Mutational analysis of a minibinder against an ATP synthase delta/epsilon protein

The target is the ATP synthase F1 complex delta/epsilon subunit N-terminal domain-containing protein from Mesangiospermae.

Target sequence: MQILLVDMVIVPATTGQMGVLPGHVATIAELKPGVLSVHEGNDVTKYFVSSGFAFIHGNSVADIVAVEAVPVDRIDVNLVQKGLQDFTQKLNSASTDLEKAEAQIGVDVHSALNSALTG

Starting minibinder sequence: QRFLAAGRLPDELRNIDGYGPEELRAAARKILRALYGDELSEEEIDRRAAAIARDMDAFRDLVRRFLEKEFGGPVEVFRFAFRQ

Folding the sequences together gives this model.
Amino acid sequence: MQILLVDMVIVPATTGQMGVLPGHVATIAELKPGVLSVHEGNDVTKYFVSSGFAFIHGNSVADIVAVEAVPVDRIDVNLVQKGLQDFTQKLNSASTDLEKAEAQIGVDVHSALNSALTG
Amino acid sequence: QRFLAAGRLPDELRNIDGYGPEELRAAARKILRALYGDELSEEEIDRRAAAIARDMDAFRDLVRRFLEKEFGGPVEVFRFAFRQ
């Protein structure tokens, strides 16, 4: 578990980007693949996180549990775009519902990665 | 394959955000059965679920363990303490 002292975090909740500040009400938020933004003074550190959860405590603590989290600056944009191409082609050629669902997940994840790198 | 797995949460964890105490207890029961159903009686599962539903640190830890089992490896956990 990493413990960080921060001013604010912005999480990619399924309902939209959600800002977490001191005094935020206690809640649990489901996360979709997207960008976790961590603000420490003037510095913003961005991670791409997979699906997961934010556990927001009422005492100015929040926990993020994500299956994967990677600093955005470590992501190779060329691999993301190749992955998006590959999964789009796989979706177009899929013949079963299972193949279509798996290809669609791949497209959705790589699309979110691409948006994180370009936005 | 890791990105594919990461894009889909297990059914046991779907829609737990915004849950009240009864919904959290039910989710905890499902997760405990998945993790410990061969080791714990239903009575013990019910007892643990009730306790976990009242303790966000315990619930987070249960979710972490479940995700680690479902995805076959460590998951990422961050704790943020906010400046006042």

All structures and binding effects described here are computed predictions, not experimental measurements.

The first mutant carries F78Y and F82L in the binder's strand, and its predicted affinity is higher than that of the starting design. Both positions keep their backbone hydrogen bonds, to target I64 and S60 respectively. Y78 gives up contact with target Q2 and Y47, while the smaller L82 leaves target V6 and V9 but stays against M8, V20, L21 and P22. These reduced contacts do not explain the gain. The mutant becomes the baseline.

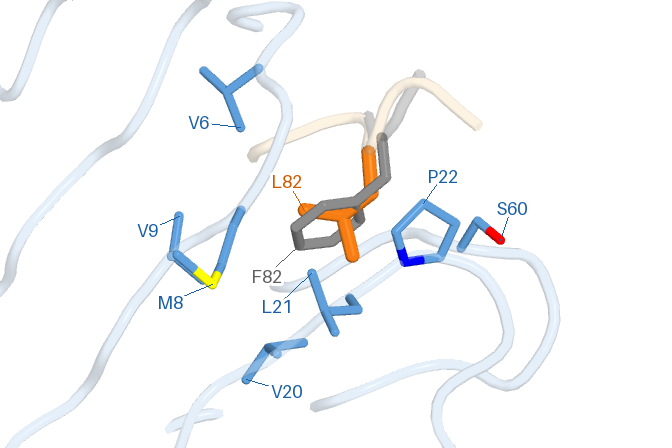
F82L beside target M8, V20, L21 and P22, with the old side chain in gray, the new one in orange and target residues in blue. Here and below, any dashes link polar atoms that lie close in one sampled model; the text follows the consensus of the predictions, so the two can differ.

Combining L13E in a binder loop with M56K in helix 3 gives a predicted loss, and the baseline stands. L13 rests on target F53 and M56 on target F55, I56 and H57, whereas the glutamate finds no lasting partner and the lysine only grazes H57. Charged side chains probably suit this largely nonpolar surface poorly.

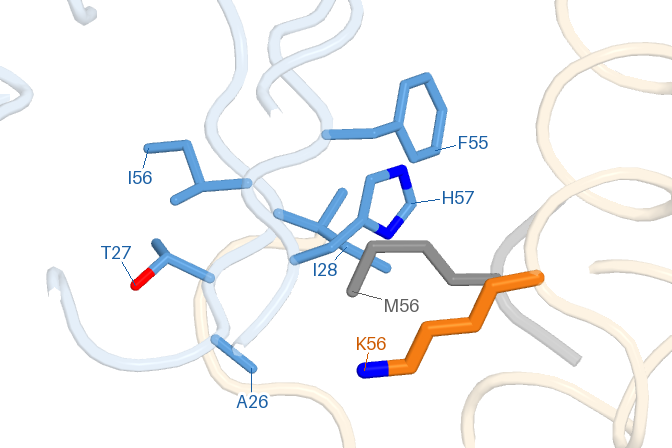
M56K with target F55, I56 and H57.

L9N in a loop and E76R in the strand together produce a predicted gain. Where leucine simply lies against the target, N9 hydrogen-bonds to target E30 and the backbone of L31 and G52. R76 replaces marginal contacts with a backbone hydrogen bond to target A66, and binder R14 gains a salt bridge to target E30. Either mutation may be responsible, and both enter the baseline.

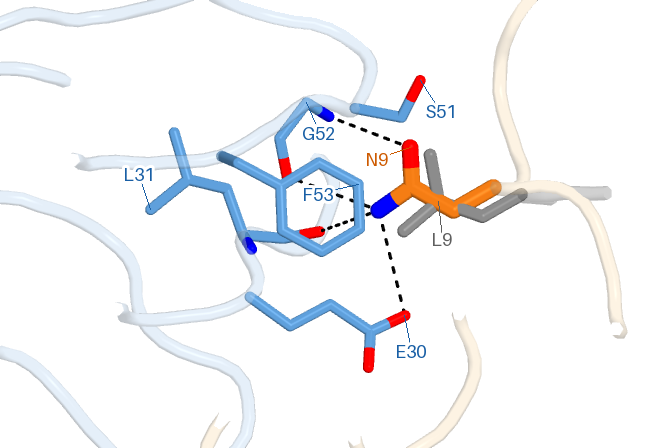
L9N with target E30, L31, G52 and F53.

With the loop mutations A6F and Q84E, predicted affinity is essentially unchanged, so neither is kept. F6 reproduces alanine's backbone hydrogen bonds to target S50 and S51 and its contact with V67, so the ring finds no new partner. The terminal E84 sits more fully against target P22, without evident benefit.

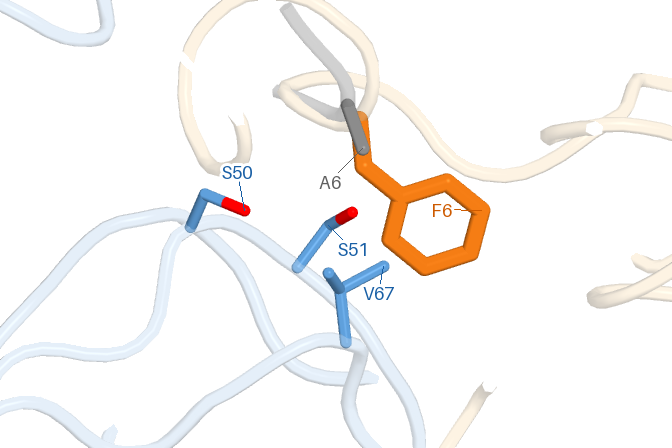
A6F with target S50, S51 and V67.

Pairing N15R in a loop with R60K in helix 3 causes a large predicted loss and is not retained. Position 15 exchanges a backbone hydrogen bond to target E30 for a hydrogen bond to target T15. K60 preserves the salt bridge with target D63 but trades V65 for H57. Binder residues 14, 16 and 17 form new hydrogen bonds while A6 loses its own, suggesting an unfavorable loop rearrangement.

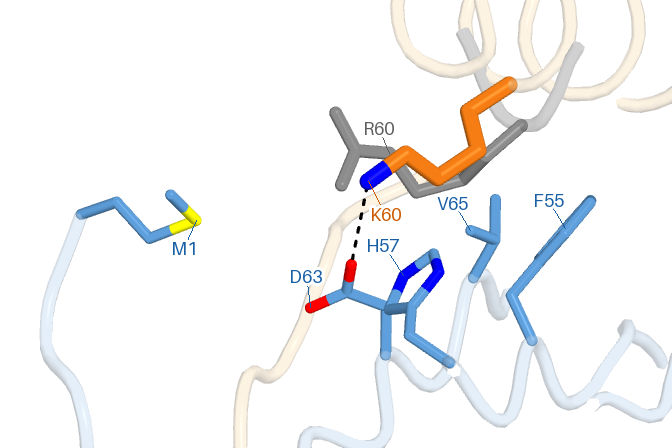
R60K with target F55, H57, D63 and V65.

For the mutant with L13Y in a loop and L82M in the strand, predicted affinity is lower, and both leucines stay. Y13 fails to maintain the contact with target F53, whereas M82 leaves target M8 but reaches V6 and V9. Position 13 is the likelier cause, although the pair does not isolate it.

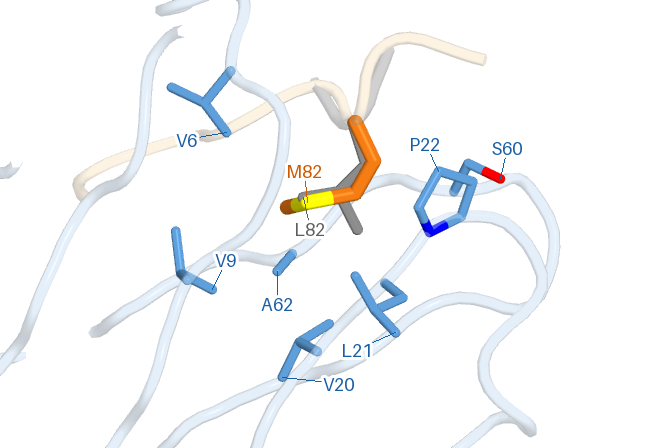
L82M with target V6, V9, V20 and L21.

The loop mutation R14N, joined by R60M in helix 3, leaves predicted affinity far lower, and the baseline holds. N14 has no stable contact with the target, while M60 still touches target F55 and D63 but carries no charge. Removing the salt bridges to target E30 and D63 at once may account for the loss.

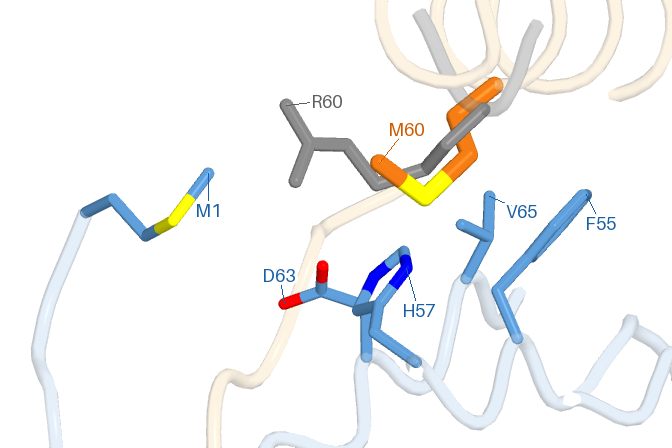
R60M with target F55, H57 and D63.

G7S in a loop and V63I in helix 3 yield a predicted loss and are set aside. Serine, like glycine, only skims the target near P33 and S51, and isoleucine meets target F53 and F55 just as valine does. Binder F3 loses a backbone hydrogen bond to target S50, but the contacts offer no clear explanation.

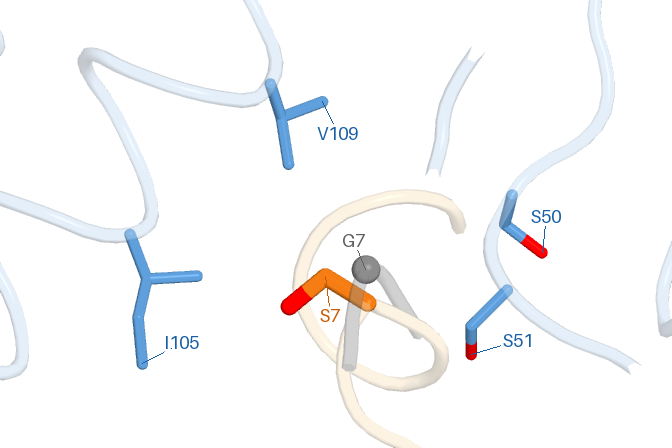
G7S with target S50, S51, I105 and V109.

The loop mutations R2M and N9T make little difference to predicted affinity and are not adopted. M2 loosens the contact with target V67. T9 keeps a hydrogen bond to target E30 but drops those to the target backbone, so a small, neutral partner for E30 may suffice. The salt bridge of binder R14 and the bonds from binder F3 and A6 to target S50 also vanish, suggesting that none is indispensable.

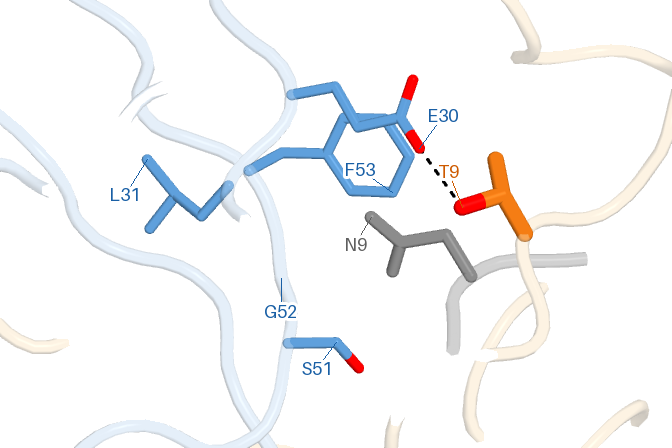
N9T with target E30, L31 and G52.

When R60M is combined with the loop mutation V75M, predicted affinity stays about level, and the baseline is unchanged. M60 loses the salt bridge but still covers target F55, D63 and V65, while M75 extends from target A66 to V65 and V67. Either this salt bridge matters little by itself, or the added nonpolar contact compensates.

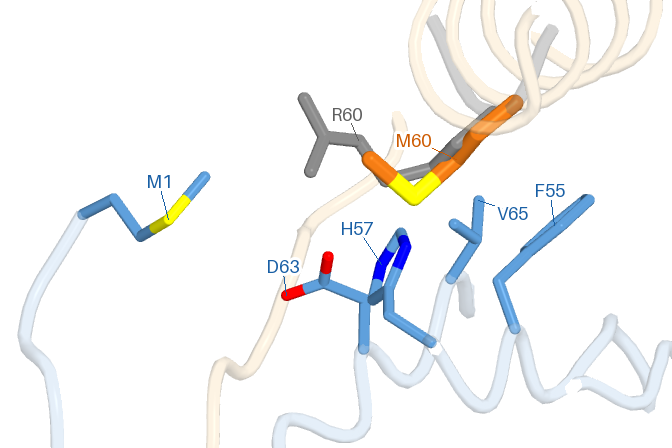
R60M with target F55, D63 and V65.

Introducing N9E in a loop and R76A in the strand lowers predicted affinity, so both are discarded. E9 gives up asparagine's hydrogen bonds and places a negative charge near target E30, making repulsion a plausible cause. A76 retains the backbone bond to target A66, which needs no long side chain.

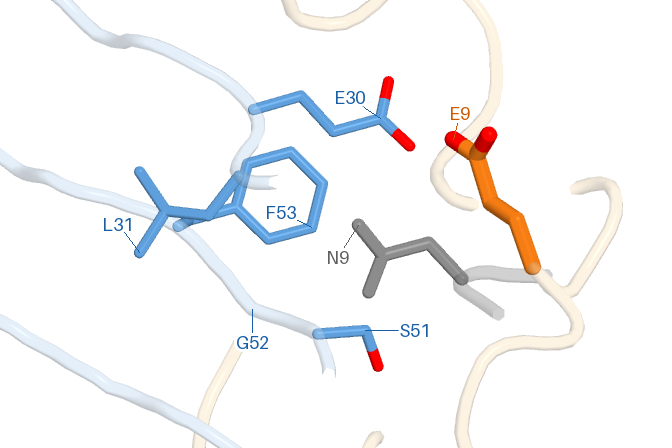
N9E with target E30, G52 and F53.

A6E in a loop and R76M in the strand bring a predicted loss and are not carried forward. M76 still pairs with the backbone of target A66, but E6 loses alanine's contacts with target S50, S51 and V67. Since phenylalanine preserves these, charge seems a greater obstacle than size at position 6.

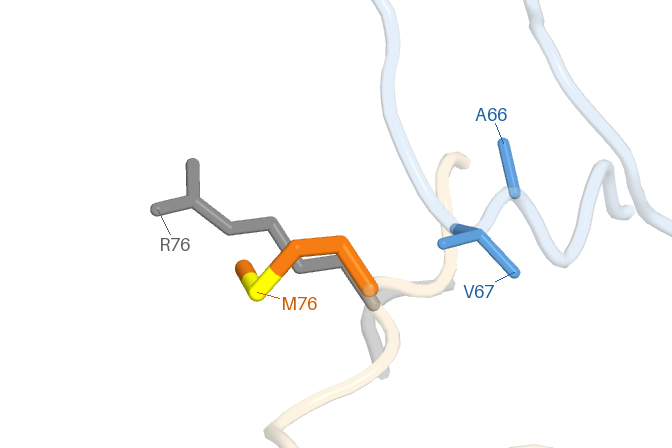
R76M with target A66 and V67.

The mutant bearing the loop mutations R14M and V75A has lower predicted affinity than the baseline, which remains in place. M14 cannot form the salt bridge to target E30 and only brushes target I28, while the shorter A75 shifts from target A66 to V67. Binder F3 also loses contact with target F48 and S50, so the cost may be spread over several sites.

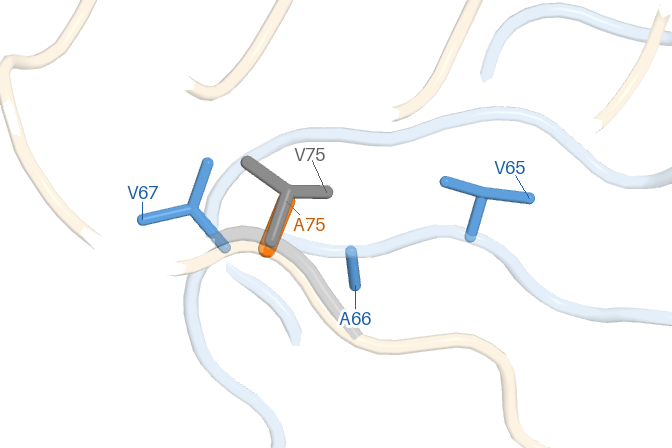
V75A with target V65, A66 and V67.

Within the strand, Y78L and L82E result in a predicted loss, and neither is kept. Backbone pairing survives at both positions, but L78 loses tyrosine's hydrogen bond to the backbone of target A69, and E82 withdraws from target M8, V20 and L21. A carboxylate is probably a poor match for that hydrophobic patch.

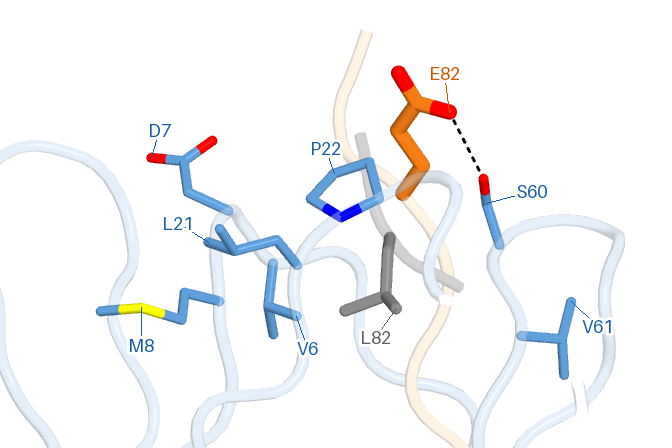
L82E with target M8, L21, P22 and S60.

With L4A in the N-terminal loop and F59Y in helix 3, predicted affinity is lower, and the baseline stands. Shortening L4 removes its contact with target H110, and neighboring binder F3 leaves target F48 and S50. Y59 meets target I28 and F55 as phenylalanine does, which points toward L4A, though a penalty from the added hydroxyl cannot be excluded.

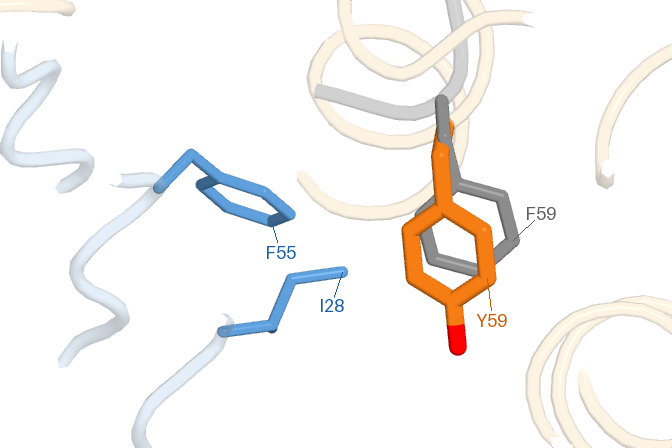
F59Y with target I28 and F55.

The loop mutations F3Y and Y19W give a predicted gain and join the baseline. Y3 keeps the contacts with target F48 and V70 and the backbone hydrogen bond to S50. Y19 has no persistent partner, whereas the larger W19 lies against target I28 and F53. This new hydrophobic contact is the likelier source of the gain, although neither mutation is tested alone.

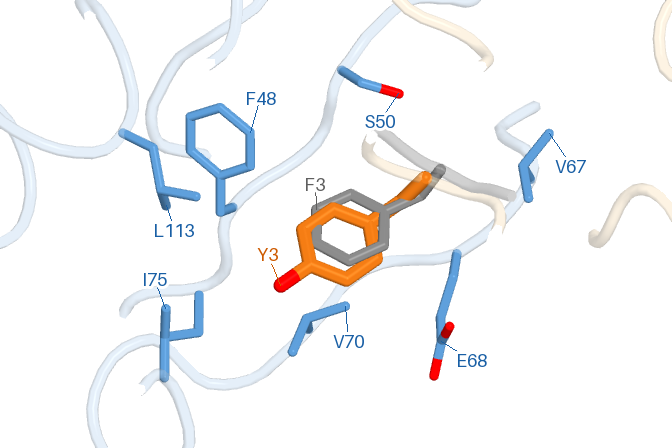
F3Y with target F48, S50 and V70.

This mutant is the best design overall. It carries F3Y, L9N, Y19W, E76R, F78Y and F82L, its interface is modelled with confidence, and its predicted affinity is far higher than that of the starting design.

Final sequence: QRYLAAGRNPDELRNIDGWGPEELRAAARKILRALYGDELSEEEIDRRAAAIARDMDAFRDLVRRFLEKEFGGPVRVYRFALRQ

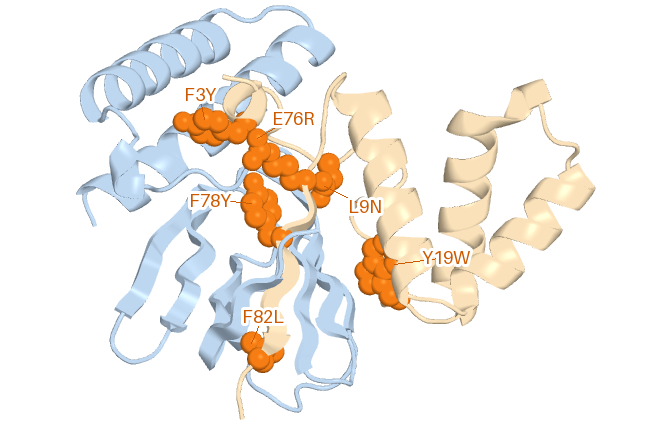
The final complex, with the target in pale blue, the binder in pale orange and side chains that differ from the start as orange spheres.

The predictions favor a binder whose residues 76 to 83 pair with the target backbone along L4 to V6 and S60 to A66. In this segment, binder Y78 offers a hydrogen bond to target A69, nonpolar F80 and L82 cover hydrophobic patches, and R79 and R83 form salt bridges with target D63 and D7. The target surface around I28, F53 and F55 appears to call for nonpolar side chains, supplied by binder L13, W19, M56, F59 and V63, with R60 alongside reaching target D63. Near the binder's N-terminus, the favored pattern is an aromatic residue at position 3, leucine at 4, an uncharged residue at 6 and a neutral hydrogen-bonding side chain at 9.

Because the mutations come in pairs, the features to avoid are inferred. The predictions disfavor glutamate at binder positions 6, 9, 13 and 82, lysine at 56 and tyrosine at 13, and they weigh most heavily against changing R60 together with R14 or N15.